The starting design is an antibody Fv modelled against a loop-rich face of its target, the translation elongation factor EF1B beta/delta subunit guanine nucleotide exchange domain-containing protein of Ignisphaera aggregans.

Starting design: VH: QVQLVQSGAEVKKPGASVKVSCKASGYLVRLAKIHWVRQAPGQGLEWMGRILLKFGDTKYAPRLQDRVTMTRDTSTSTVYMELSSLRSEDTAVYYCASLDTLLHYWGQGTTVTVSS VL: DVVMTQSPLSLPVTLGQPASISCKSSQSLLNDFWGNLLNWFQQRPGQSPRRLIYQVSNRDPGVPDRFSGSGSGTDFTLKISRVEAEDVGVYYCLQSVKSPYLFGQGTRLEIK

Target, possibly one domain of the protein: MYIQNIKREKYINIFVLLKESENLKDLIKIIDSICIPKLCKYDIKKSFIDNFIYIKVYSVASPLKDFKQEVEKALEKLKDYISWMKVEVIEVK

Predicted starting complex, target first:
Amino acid sequence: MYIQNIKREKYINIFVLLKESENLKDLIKIIDSICIPKLCKYDIKKSFIDNFIYIKVYSVASPLKDFKQEVEKALEKLKDYISWMKVEVIEVK
Amino acid sequence: QVQLVQSGAEVKKPGASVKVSCKASGYLVRLAKIHWVRQAPGQGLEWMGRILLKFGDTKYAPRLQDRVTMTRDTSTSTVYMELSSLRSEDTAVYYCASLDTLLHYWGQGTTVTVSS
Amino acid sequence: DVVMTQSPLSLPVTLGQPASISCKSSQSLLNDFWGNLLNWFQQRPGQSPRRLIYQVSNRDPGVPDRFSGSGSGTDFTLKISRVEAEDVGVYYCLQSVKSPYLFGQGTRLEIK
């Protein structure tokens, strides 16, 4: 029996402009505090700007809108170290 | 392709202020930190501070923080460094620079001469 | 603040001989994503500074392979395997981990 699988990509994009590059460690700790207990995975992507960080979070079991809110709330702990941030829900059908 | 283009040379008297501009071209530089570094004749490089071009966050060297102000105009992608209460020891070449690992560029330098 | 200390401050070298410049930071320069954020700059007489080395050991485009960098944590070295006349100038180390971005004092390289 052949079943056609439709590829779907569901993930969260996190963009953060840090005030200092060294605050990346604090950002990673926040993401780990969410992903370790929830078993989500993430990749950190380089940019040309040392303190501009892109994180792709995938394998998220909970609804993406709820996860987005959880991430945004957790990142409030770093508000003094963040100049700008954006958390996007991506669902490609 | 990124360029940092600075305003022209300045001659000032002690007690005056100077304002040097640095126009950044290139899309990625708009998110960068723009640093100001000066060099007095025969001396080493002195970091003065930096400003995040898009959002305006600043950090200044402690030695200069009472006299230096950095601002920006996002519509023209230009940063400004203003140094007040000038002294003869402020005579230097003033550079703006992007000092990121993968985005590294220097302006051509602006000579500021402070003489009585 | 992360203080950068260079030695020697003056380095006379015979043409064709090696040169070595030390830079020590008061704190670790390790960044979890970028590694050690230590840069080396060259300033030839009468010219603007230019970067030679980033992330300890990576040469910028157009930098000759006689220049090499090494080190980790707090201790870093720039080496020139065979000094040429055009290498005359002042060399600076700089950390890009956090503000303030303090340069080392500079090492003046001269041909003796």

All structures and binding effects here are computed, not measured. Binder residues are marked HC (heavy chain) or LC (light chain), and unmarked residues are the target's. Numbering is sequential along each chain.

HC Leu28, Leu102 and Leu103 gather around Phe48, while HC Asp100 and Thr101 hydrogen-bond to Asp50 in the same loop. On another loop, Glu20 pairs with HC Arg50. HC Phe55 rests on Leu17, Ser83 and Trp84, and LC Phe33 on Leu24, Ile44 and Lys46.

Round 1 examines binding for HC D57E + LC V97Y, and the prediction is parity with the start, which is retained. HC Glu57 preserves the negative charge and the hydrogen bond to Ser83. LC Tyr97 trades a backbone hydrogen bond with Glu22 for packing against it.

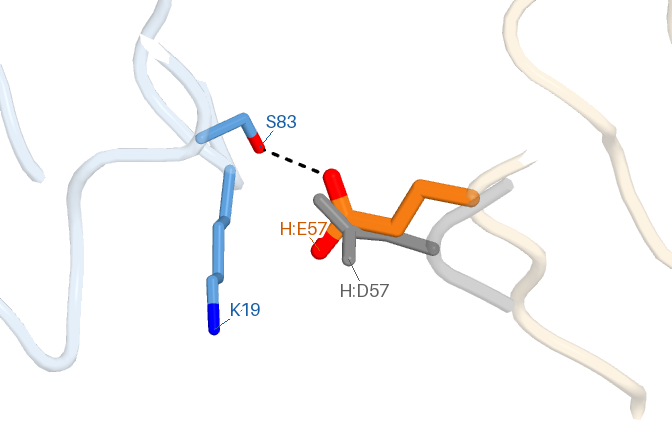
HC D57E with Lys19 and Ser83, showing the old side chain in gray, the new in orange and target residues in blue. Only one of the repeated predictions is pictured each time, with dashes for its possible hydrogen bonds; the discussion ignores those that don't recur across predictions.

Round 2 enters HC L31G + HC D57S as a predicted regression from the start. Glycine removes the side chain that lay against Ile49 and Phe52, and serine replaces Ser83's acidic partner. The variant cannot be placed reliably, so its contacts are unknown.

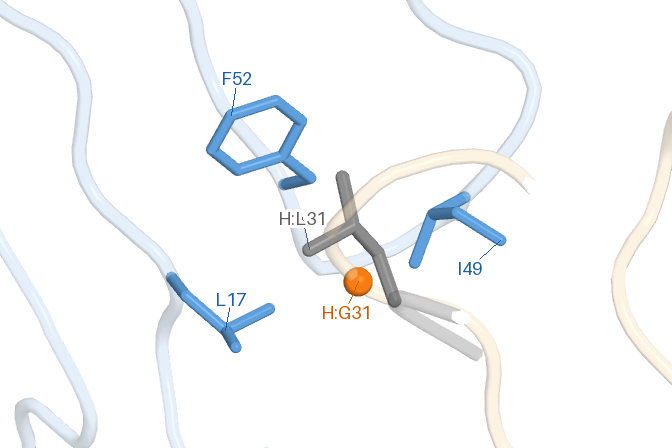
HC L31G with Leu17, Ile49 and Phe52.

In round 3, HC L52Q + HC D100N sends predicted affinity up, and both mutations carry forward. HC Asp100 sat close to the like-charged Asp50. Asparagine keeps the packing and the hydrogen bond to Asp50's backbone, adds one to Phe48's backbone, and probably relieves repulsion. HC Gln52 still touches Leu17 and may also contribute, while HC Lys33 leaves Asn51.

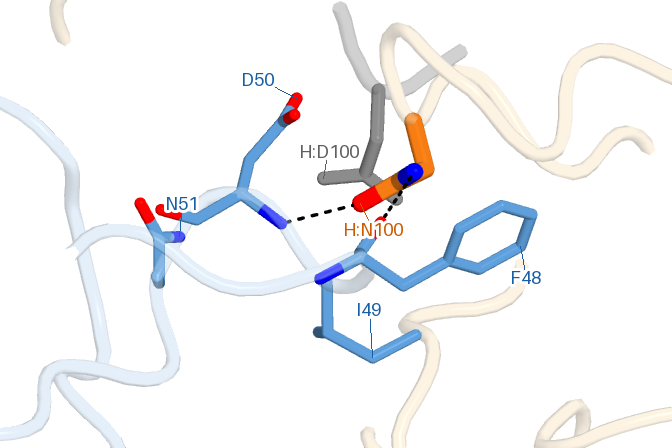
HC D100N with Phe48, Ile49, Asp50 and Asn51.

Round 4 tests HC D57T + LC D32Q, and the result is a large loss in predicted binding relative to the best design so far. HC Asp57 touched Lys19 and hydrogen-bonded to Ser83, whereas LC Asp32 had no lasting contact. No dependable pose emerges to show which mutation matters.

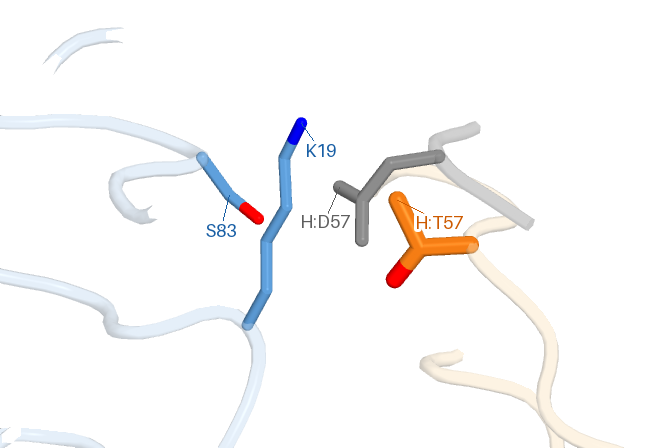
HC D57T with Lys19 and Ser83.

The round 5 entry, HC L102Y + LC F33Y, is a predicted improvement and becomes the best design so far. HC Tyr102 replaces aliphatic packing on Phe48 with an aromatic ring. LC Tyr33 keeps Leu24, Ile44 and its backbone hydrogen bond to Lys46, and also reaches Ile28. Fuller coverage of either hydrophobic patch could explain the gain.

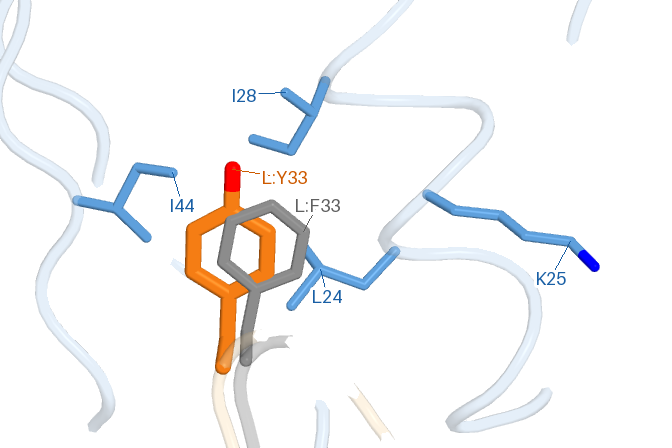
LC F33Y with Leu24, Lys25, Ile28 and Ile44.

With HC T101K + LC K98R in round 6, predicted affinity goes down. LC Arg98 preserves the lysine's salt bridge to Glu22. HC Lys101 holds Asp50 through its backbone but lacks threonine's side-chain hydrogen bond, a plausible cost, and HC Asn100 slips off Ile49.

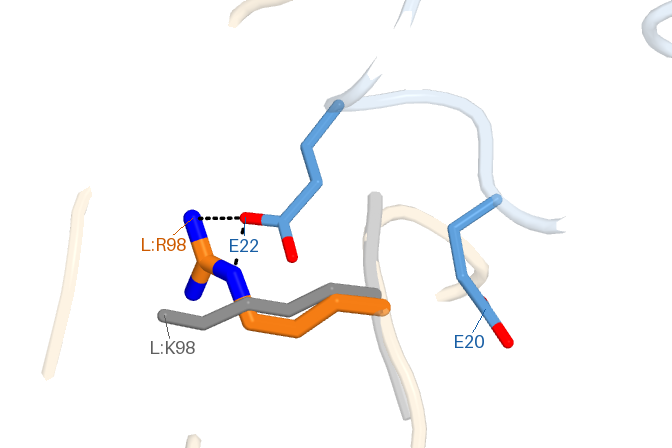
LC K98R with Glu20 and Glu22.

Round 7 examines HC L28M + HC L103V, and computed binding falls below the best design so far. Both leucines lay against Phe48, and neither the flexible methionine nor the shorter valine keeps a steady contact. HC Asn100 also loses Ile49, suggesting a looser hold on this loop.

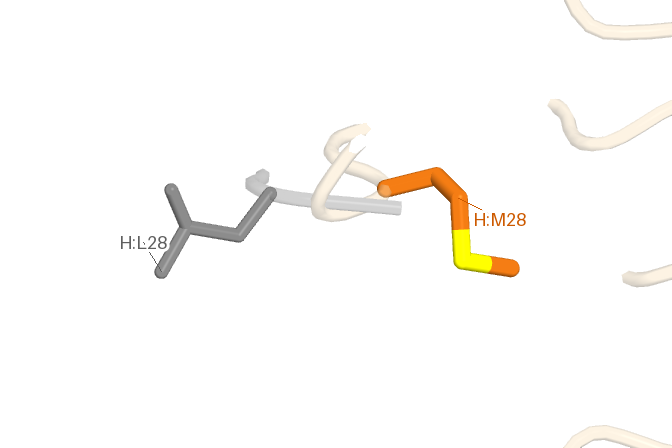
HC L28M, with the old binder laid onto the new pose and no target residue near enough to draw.

Round 8 enters HC K33N + LC L37R as a predicted improvement, and both mutations are kept. LC Leu37 only grazed Ser21, but arginine hydrogen-bonds to it and forms a salt bridge with Asp50. HC Asn33 gives up lysine's hydrogen bond to the Lys19 backbone and merely brushes Lys19 and Asn51. HC Asn100's bonds to the Phe48 and Asp50 backbones reappear, while HC Gln52 leaves Leu17. Positive charge seems better placed by Asp50 than by Lys19, though neither mutation is tested alone.

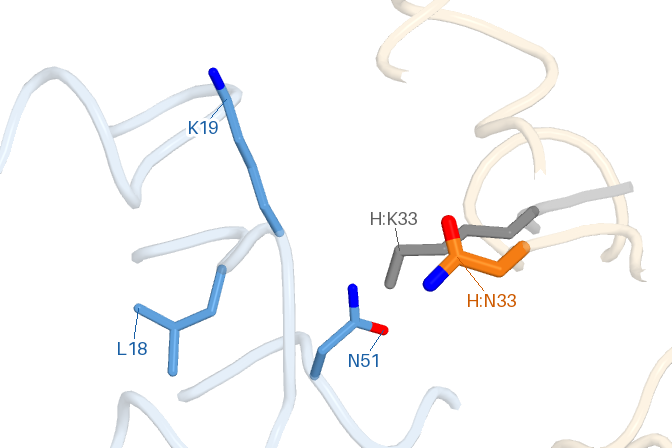
HC K33N with Leu18, Lys19 and Asn51.

In round 9, HC L99P + HC L103R takes predicted affinity sharply down. HC Arg103 abandons leucine's packing on Phe48. HC Pro99 still only skims Asp50, but its rigid backbone may distort the binder's loop. HC Arg50 loses its salt bridge to Glu20, and HC Asn100 its hydrogen bond to Phe48.

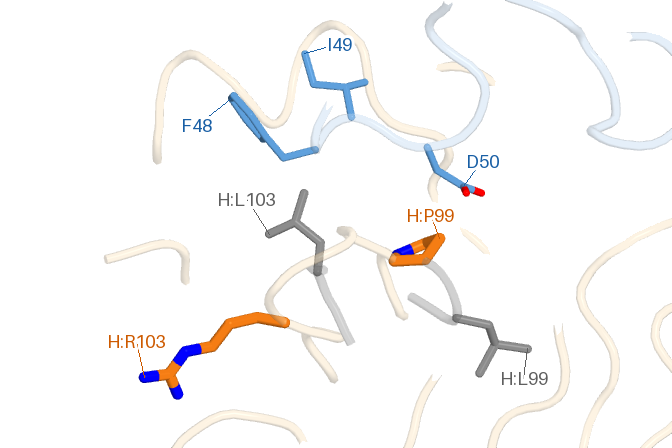
HC L103R and HC L99P with Phe48, Ile49 and Asp50.

Round 10 tests binding for HC L31V + HC L99R, and the prediction is a large loss. HC Val31 still meets Ile49, and HC Arg99 gains a hydrogen bond to Ser21 and a salt bridge with Asp50. However, HC Asn100 loses Ile49 and its bonds to the target backbone. Another arginine at Asp50 may crowd out better interactions.

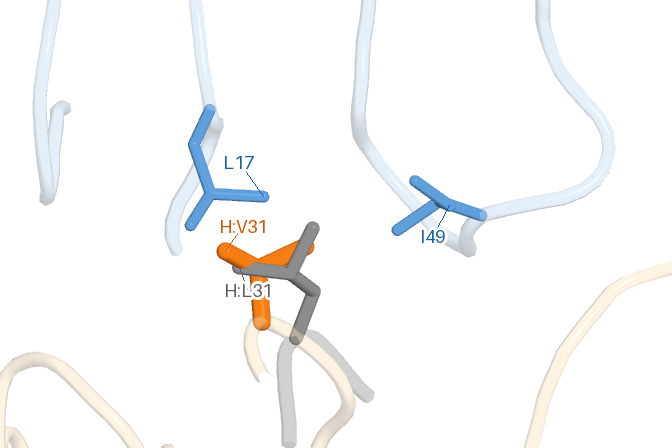
HC L31V with Leu17 and Ile49.

The round 11 entry, HC Y102K + LC S99T, is predicted to bind about as well as the best design so far and is not adopted. HC Lys102 still lies against Phe48, presumably through its hydrocarbon stem, although HC Leu28 loses that contact. LC Thr99 exchanges serine's hydrogen bond to Glu20 for one from its backbone to Glu22.

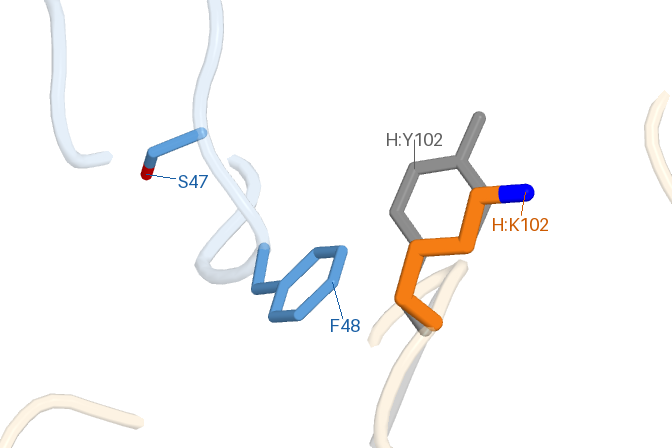
HC Y102K with Ser47 and Phe48.

For HC D57Y + HC Y102R in round 12, predicted affinity is down. HC Arg102 stays on Phe48. HC Tyr57 touches Lys19 and Ser83 but forfeits aspartate's salt bridge and hydrogen bond to them, which suggests that bulk is a poor substitute for the acid.

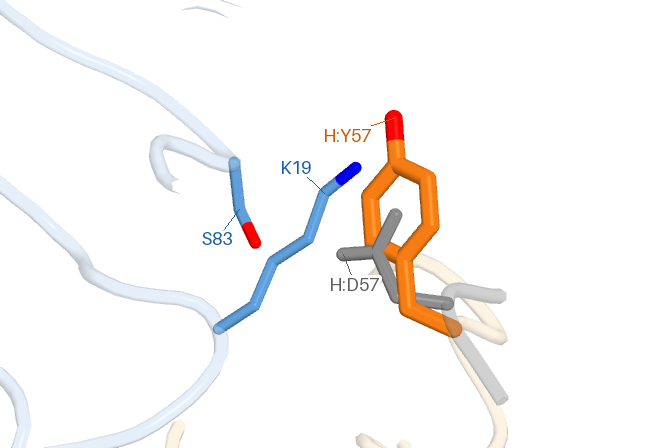
HC D57Y with Lys19 and Ser83.

Round 13 examines LC Y33R + LC S99Q, and predicted binding is level with the best design so far, which stays. LC Arg33 keeps Ile44 but loses Leu24, Ile28 and Lys46. LC Gln99 bonds to Glu20 through its backbone, and HC Lys59 replaces HC Arg50 as that glutamate's salt-bridge partner. The contacts do not explain why the lost packing is tolerated.

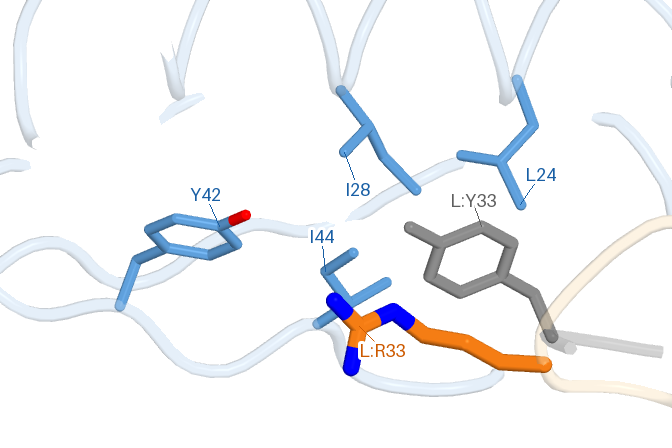
LC Y33R with Leu24, Ile28, Tyr42 and Ile44.

Round 14 enters HC L31H + LC V97A as a predicted regression. HC His31 remains on Ile49, while LC Ala97 swaps packing on Glu22 for a backbone hydrogen bond to Ser21. A more polar neighbour for Ile49 or a smaller one for Glu22 may be responsible, despite new contacts elsewhere.

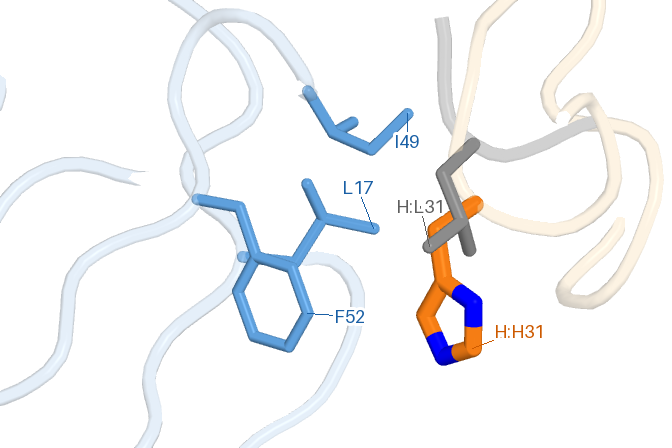
HC L31H with Leu17, Ile49 and Phe52.

In round 15, HC T101N + LC S99G lowers predicted affinity. HC Asn101 keeps its backbone bond to Asp50 but does not reproduce the one from threonine's hydroxyl. LC Gly99 lets go of Glu20, so the loss may reflect weaker hydrogen bonding to both acids.

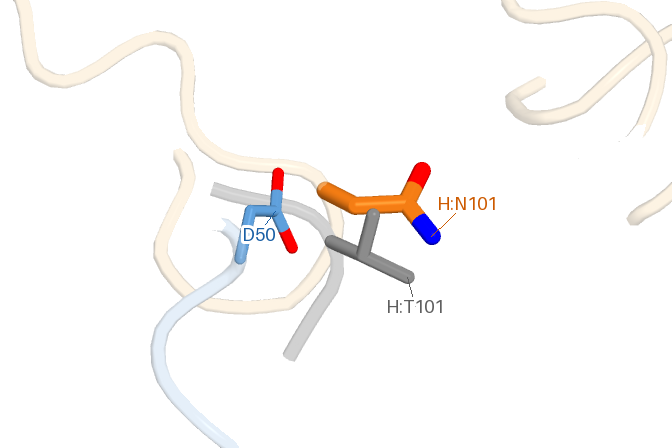
HC T101N with Asp50.

Round 16 tests HC L103D + LC S99N, and the computed result is a large loss of binding. LC Asn99 still hydrogen-bonds to Glu20, but HC Asp103 no longer holds Phe48, and HC Leu28 comes off it too. A short, charged side chain probably disrupts this hydrophobic cluster.

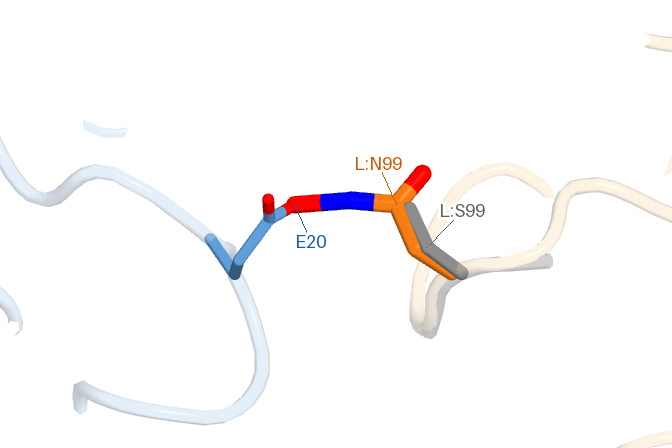
LC S99N with Glu20.

The round 17 entry, HC L103F + LC L37I relative to the starting sequence (LC R37I on the best design so far), is a predicted regression. HC Phe103 keeps Phe48 and adds Ile49, but LC Ile37 loses arginine's bonds to Ser21 and Asp50. Those polar contacts appear to outweigh the added packing, though the larger ring could also be a burden.

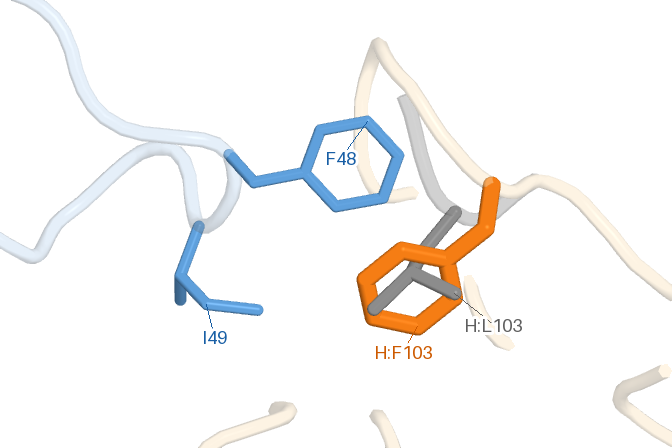
HC L103F with Phe48 and Ile49.

The best design overall comes from round 8 and carries HC K33N + HC L52Q + HC D100N + HC L102Y + LC F33Y + LC L37R. It is predicted to bind far better than the start, with moderate confidence in the modelled interface.

Final design: VH: QVQLVQSGAEVKKPGASVKVSCKASGYLVRLANIHWVRQAPGQGLEWMGRIQLKFGDTKYAPRLQDRVTMTRDTSTSTVYMELSSLRSEDTAVYYCASLNTYLHYWGQGTTVTVSS VL: DVVMTQSPLSLPVTLGQPASISCKSSQSLLNDYWGNRLNWFQQRPGQSPRRLIYQVSNRDPGVPDRFSGSGSGTDFTLKISRVEAEDVGVYYCLQSVKSPYLFGQGTRLEIK

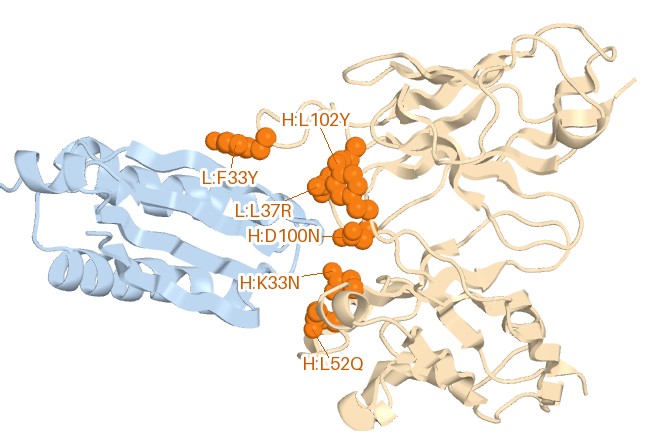
The whole final complex, with the target pale blue, the binder pale orange and side chains that differ from the start as orange spheres.

The predictions favor a binder that grips the loop from Phe48 to Asp50. Phe48 suits nonpolar packing from HC Leu28, Tyr102 and Leu103, and Ile49 suits HC Leu31. Around Asp50, the preferred set is a neutral amide at HC 100, threonine's hydroxyl at HC 101 and arginine at LC 37.

Beyond that loop, they favor an acid at HC 57 for Lys19 and Ser83. HC Arg50 pairs with Glu20, and the rings of HC Phe55 and LC Trp34 provide broad packing, though none of these three is varied. LC Tyr33 covers Leu24, Ile28 and Ile44, but this position, like HC 102 and LC 99, tolerates some substitution.

Because mutations come in pairs, each preference is an inference. On that basis, the predictions argue against negative charge beside Asp50, short or charged side chains at HC 103, proline or arginine at HC 99, and giving up the polar contacts of HC 57, HC 101 or LC 37.